# Designing a nanobody against ATP phosphoribosyltransferase

This site on ATP phosphoribosyltransferase, from the Bacteroidota/Chlorobiota group, mixes exposed leucine, valine and tyrosine side chains with charges of both signs. A binder has to cover the nonpolar surface without stranding the charged groups beside it. All structures and binding effects here came from computation rather than measurement.

Target sequence: MSQLRIAIQKSGRLQEDSLKLLKESGLQFSNGRDQLKAQVGNLPIELLFLRDDDIPQYVEDRVADIGIVGEKRVG

Starting nanobody: DVQLQASGGGSVQAGGSLRLSCVASQNISDLFGMGWYRQVPGSQRERVALIRGDYTDYAGSVEGRFTISRDNAKNSIYLQMNNLKPEDSAVYYCRAYADGMYWGQGTQVTVSS

The two are predicted to dock like this:
Amino acid sequence: MSQLRIAIQKSGRLQEDSLKLLKESGLQFSNGRDQLKAQVGNLPIELLFLRDDDIPQYVEDRVADIGIVGEKRVG
Amino acid sequence: DVQLQASGGGSVQAGGSLRLSCVASQNISDLFGMGWYRQVPGSQRERVALIRGDYTDYAGSVEGRFTISRDNAKNSIYLQMNNLKPEDSAVYYCRAYADGMYWGQGTQVTVSS
Repeated sequence: MSQLRIAIQKSGRLQEDSLKLLKESGLQFSNGRDQLKAQVGNLPIELLFLRDDDIPQYVEDRVADIGIVGEKRVG
Repeated sequence: DVQLQASGGGSVQAGGSLRLSCVASQNISDLFGMGWYRQVPGSQRERVALIRGDYTDYAGSVEGRFTISRDNAKNSIYLQMNNLKPEDSAVYYCRAYADGMYWGQGTQVTVSS
């Protein structure tokens, strides 16, 4: 029942790159303007759309399991 | 914005129990998670417990003695602290995670020998 939570940037070019990477990896999800989170298909995976500066703290605090940020990966 | 009000602190002898409460200004089922931190003077705040959905996580120093719980109807989380030790003395803070991170005001816990 536990969901894997992947934190990504909530907007901008880096968000676009992160979403492309996830979709190229085979993950299916919808994203919309101002959306805070998205469920990935029928998998126990949830995407959290966060400010870039917040992603490392959410991973450190275990609110998110994996973080995708600009020039480095967290998680 | 999420506003948080923590309460339930106090003084207790070692081996005793206290229950902390934290009330949120919005529906806590919509938050990404909530938790408790504590701080002694001169140190950084340290994580004590996290609750997100059905998942809970504890710092090793409190596991087995502290229990975090949630009551969605009261927009509240709780920290049941049993078998308290002098090293548990600290100011305890509630934290919420949404599209940002928010702190409540602290509540003092003092455990005497």

Residues are numbered sequentially along each chain, without an antibody numbering scheme. Each round made substitutions in the reference, the best nanobody up to that point, and was compared with it.

## 1. D99Y

D99Y, in CDR3, was computed to be about neutral. Asp99 had only grazed the target, whereas tyrosine packed against the target's Lys10, Leu36 and Arg51. The added contact brought no clear predicted benefit, and the starting design remained the reference.

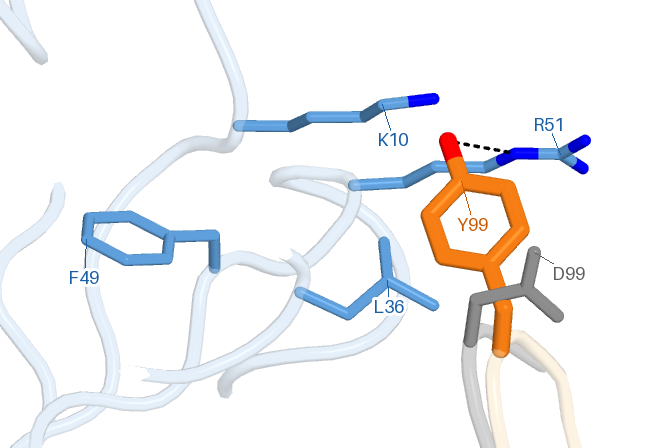
D99Y beside the target's Lys10, Leu36 and Arg51, with the old side chain gray, the new one orange and target residues blue. These views use one predicted model apiece and draw its polar contacts as dashes; a bond that most other predictions lack is treated as absent in the text.

## 2. Y97W

Y97W, also in CDR3, made little computed difference and was not kept. Like tyrosine, tryptophan packed against the target's Tyr58, Asp61 and Val63 and hydrogen-bonded to Asp61. The larger ring seemed an adequate replacement, although a few other contacts disappeared, including the hydrogen bond from the binder's framework Tyr37 to Asp61.

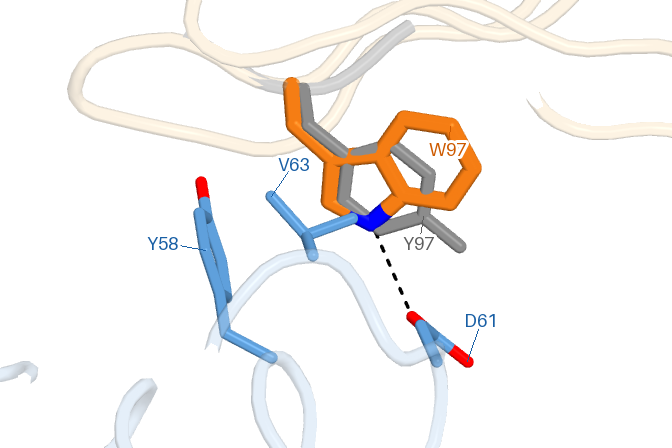
Y97W with the target's Tyr58, Asp61 and Val63.

## 3. R95H + Y97M

The CDR3 pair R95H + Y97M was computed to be strongly unfavorable. In the reference, Arg95 formed a salt bridge with the target's Asp61, and Tyr97 hydrogen-bonded to the same carboxylate. The variant could not be placed reliably on the target. Weakening both partners of Asp61 was a plausible cause, but the two effects could not be separated.

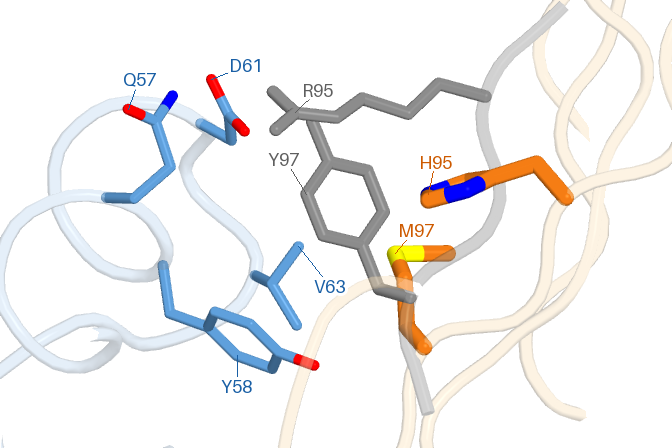
R95H + Y97M near the target's Gln57, Tyr58, Asp61 and Val63.

## 4. R52F

In CDR2, R52F proved highly unfavorable in the computation. Arg52 had packed against the target's Arg5 and Val63, hydrogen-bonded to the Val63 backbone and formed a salt bridge with Asp65. Phenylalanine can make neither polar interaction, which may explain why no convincing complex emerged.

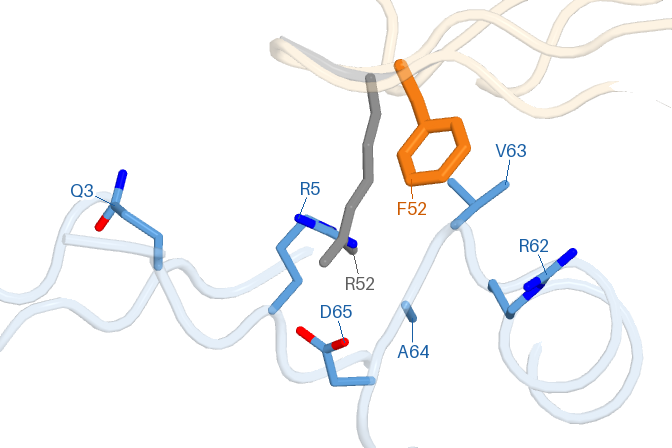
R52F among the target's Arg5, Arg62, Val63 and Asp65.

## 5. A98D

A98D, in CDR3, was computed to be favorable and became the new reference. Alanine and aspartate made the same backbone hydrogen bond to the target's Tyr58, so this residue's own contacts did not explain the gain.

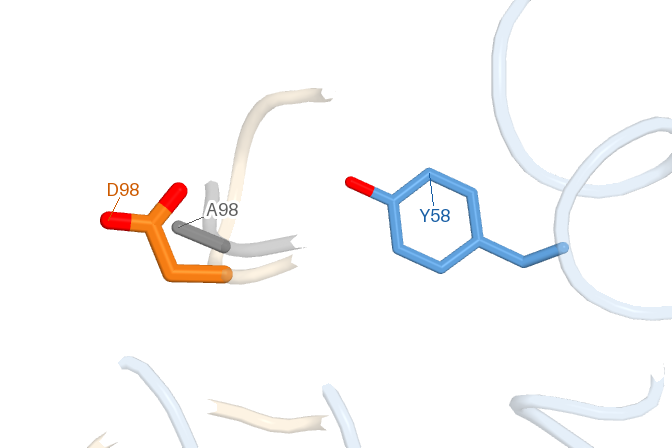
A98D next to the target's Tyr58.

## 6. Y97M + D99W

The computed effect of Y97M + D99W was strongly unfavorable. In the updated reference, the binder's Asp99 formed a salt bridge with the target's Lys10 and packed against Leu36. The substitutions removed that charge along with the Tyr97 ring, and the binding mode became uncertain. Either loss could have contributed.

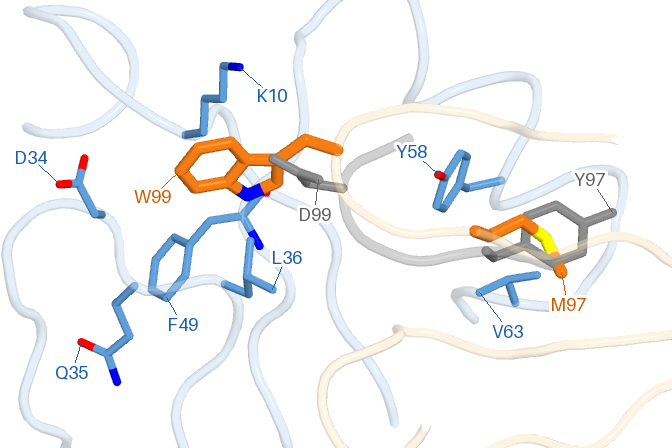
Y97M + D99W with the target's Lys10, Leu36, Tyr58 and Val63.

## 7. R95L

On its own, R95L was computed to be unfavorable. Leucine gave up the salt bridge to the target's Asp61 and found no lasting contact. New contacts made by the binder's Tyr37 and Asp99 apparently did not compensate, suggesting that a positive charge opposite Asp61 was useful.

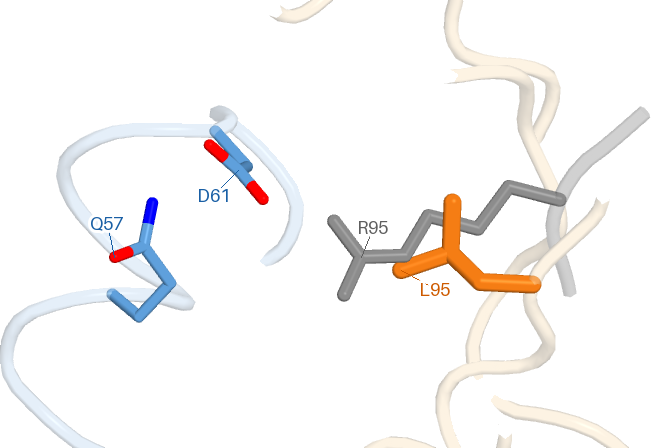
R95L near the target's Gln57 and Asp61.

## 8. F32K

F32K, in CDR1, carried a large computed penalty. Phe32 had rested on the target's Leu36, Lys37, Leu48 and Leu50. Lysine kept the backbone hydrogen bond to the target's Arg5 and still touched the leucines, but traded Lys37 for Tyr58. The salt bridge from the binder's Asp99 to Lys10 also vanished. A flexible, charged chain probably suited this greasy patch much less than an aromatic ring.

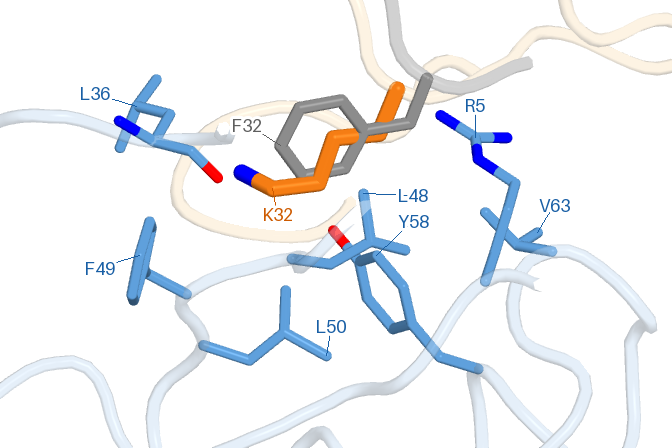
F32K against the target's Arg5, Leu36, Leu48, Leu50 and Tyr58.

## 9. Y55V + M101F

Together, Y55V + M101F were computed to be unfavorable. Position 55, in CDR2, made only glancing contact before and after. In CDR3, phenylalanine packed against the target's Asp54, Gln57 and Tyr58, as methionine had. These contacts revealed neither the cause nor the substitution responsible.

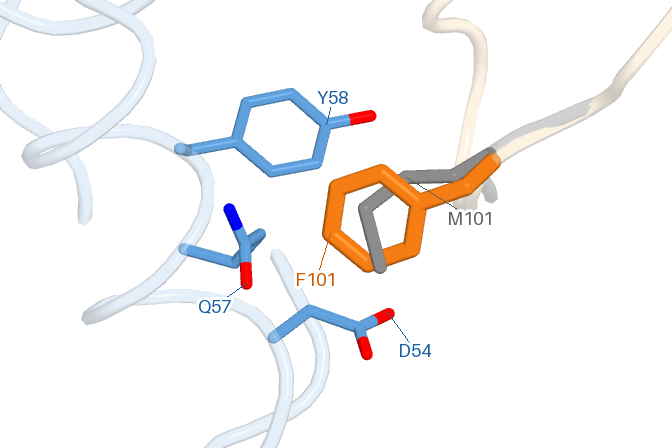
M101F with the target's Asp54, Gln57 and Tyr58.

## 10. D57Y + Y97P

D57Y + Y97P came out as severely unfavorable in the computation, with no dependable binding geometry. The first substitution removed the CDR2 charge that had formed a salt bridge with the target's Arg62. The second removed the ring facing the target's Asp61, and proline may also have distorted CDR3. Neither was tested alone.

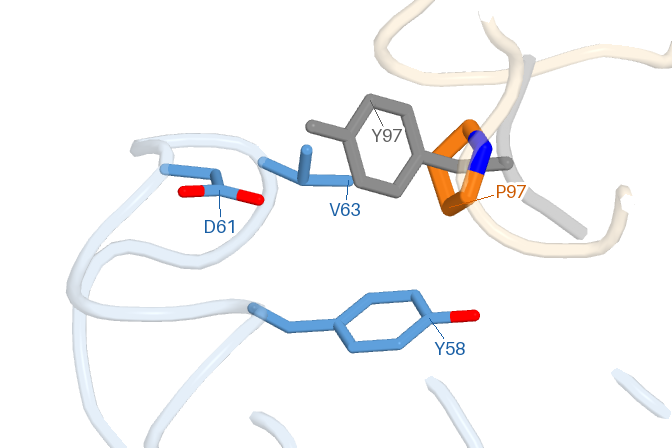
Y97P, laid onto the earlier design's pose, with the target's Tyr58, Asp61 and Val63.

## 11. R52I

R52I was computed to be very unfavorable. Isoleucine preserved packing against the target's Arg5 and Val63 but lost the Asp65 salt bridge and the hydrogen bonds to the Arg62 and Val63 backbone. The binder's Phe32 also lost its hydrogen bond to Arg5. Taken with R52F, this suggested that arginine's polar tip outweighed any repulsion from Arg5.

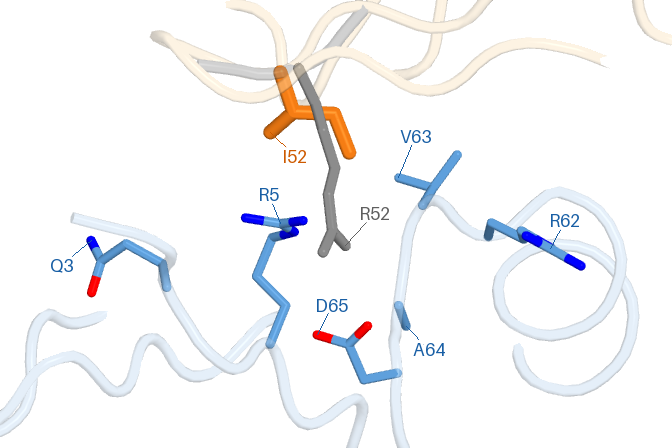
R52I among the target's Arg5, Arg62, Val63 and Asp65.

## 12. L50E

For L50E, in CDR2, the computed result was strongly unfavorable. The binder's Leu50 had packed against the target's Arg62 and Val63, but glutamate only brushed them and Asp61. It formed no salt bridge with Arg62, so it probably sacrificed nonpolar packing while bringing an unpaired charge near Asp61.

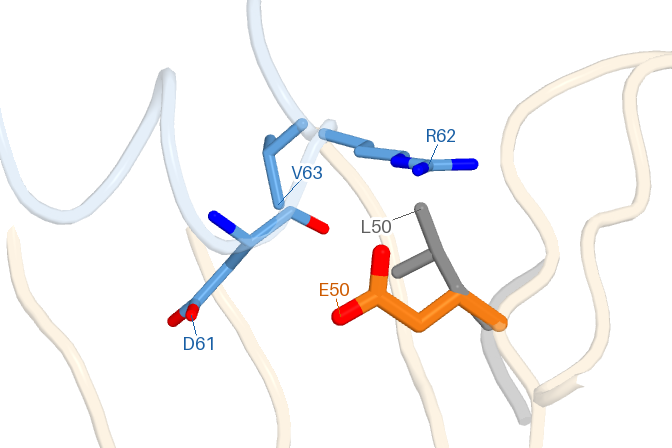
L50E beside the target's Asp61, Arg62 and Val63.

## 13. D54E + D98A

D54E + D98A was computed to be unfavorable. The binder's position 54, in CDR2, scarcely reached the target's Met1 with either side chain, and position 98 kept its backbone hydrogen bond to the target's Tyr58. The decline was consistent with undoing round 5, though D54E could have contributed.

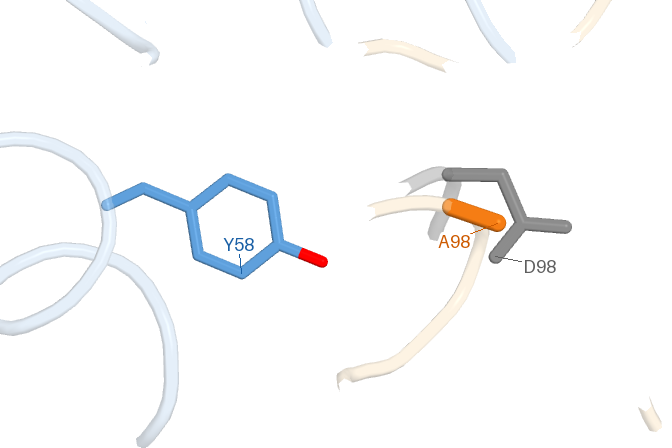
D98A next to the target's Tyr58.

## 14. Y97M + D99K

The combination Y97M + D99K was computed to be highly unfavorable and yielded no trustworthy complex. Lysine reversed the charge that had paired with the target's Lys10, while methionine removed the ring on the target's Tyr58 and Val63. All three variants containing Y97M had fared very poorly, which made it suspect, but each carried a second substitution.

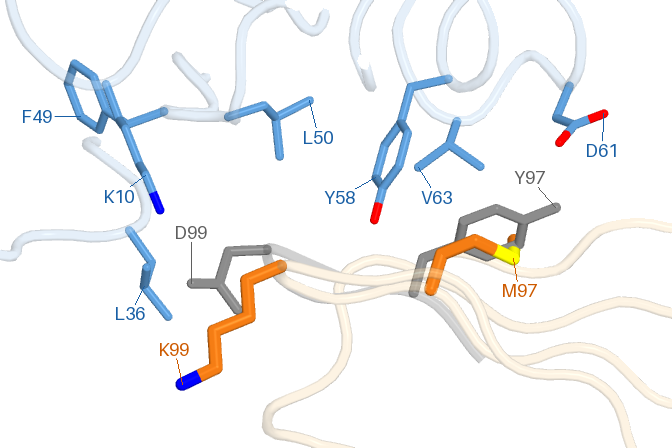
Y97M + D99K with the target's Lys10, Leu36, Tyr58, Asp61 and Val63.

## 15. G33A + G100K

G33A + G100K was computed to be favorable, and both substitutions joined Asp98 in the reference. In CDR1, Gly33 had made no persistent contact, whereas alanine packed against the target's Val63. In CDR3, Lys100 retained glycine's backbone hydrogen bond to the target's Tyr58. The extra packing or stiffer loops might have helped, but neither substitution could be credited alone.

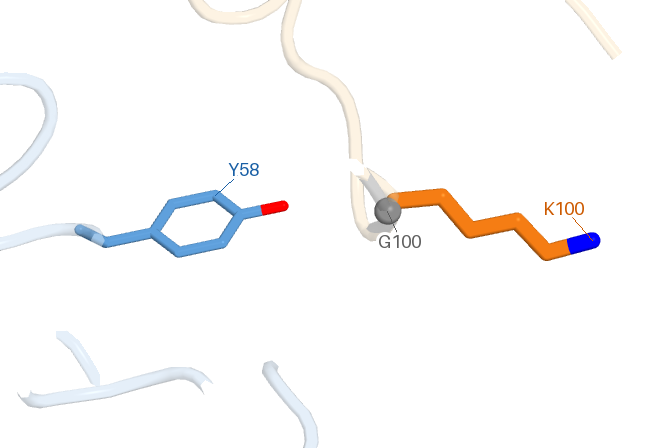
G100K next to the target's Tyr58.

## 16. Y55F

Y55F was computed to be roughly neutral and was not adopted. The binder's Tyr55 had packed against the target's Ser2, while phenylalanine only skimmed Ser2 and Arg62. The hydroxyl appeared to matter little at this edge of the interface.

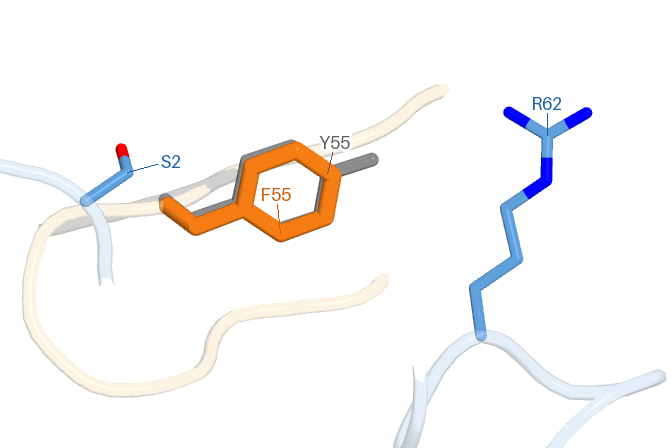
Y55F near the target's Ser2 and Arg62.

## The resulting design

The best design came from round 15 and carried G33A + A98D + G100K. It was computed to be far more favorable than the start, with moderate confidence in its predicted interface.

Final nanobody: DVQLQASGGGSVQAGGSLRLSCVASQNISDLFAMGWYRQVPGSQRERVALIRGDYTDYAGSVEGRFTISRDNAKNSIYLQMNNLKPEDSAVYYCRAYDDKMYWGQGTQVTVSS

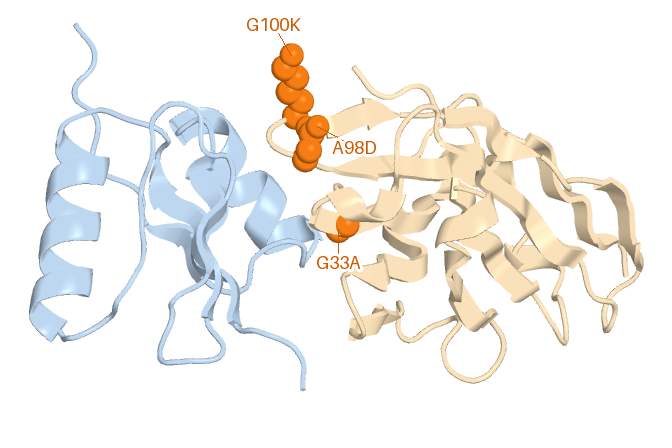
The final complex, with the target pale blue, the binder pale orange and side chains that differ from the start as orange spheres.

## What the target wants

The predictions favored nonpolar packing bordered by matched charges. The target's leucine patch was best covered by the binder's Phe32, and its Arg62 and Val63 by the binder's Leu50. The binder's Arg52 served Asp65 and the neighboring backbone, while Arg95 paired with Asp61. Position 97 accepted tyrosine or tryptophan, both rings able to donate a hydrogen bond to Asp61.

They also favored Asp98 and, as a pair, Ala33 and Lys100. The binder's Asp57 and Asp99 formed salt bridges with the target's Arg62 and Lys10, though the need for either was not established.

The changes to avoid, according to the predictions, were charges like those tried at binder positions 32 and 50, nonpolar replacements for Arg52 or Arg95 and, less certainly, loss of the aromatic ring at position 97.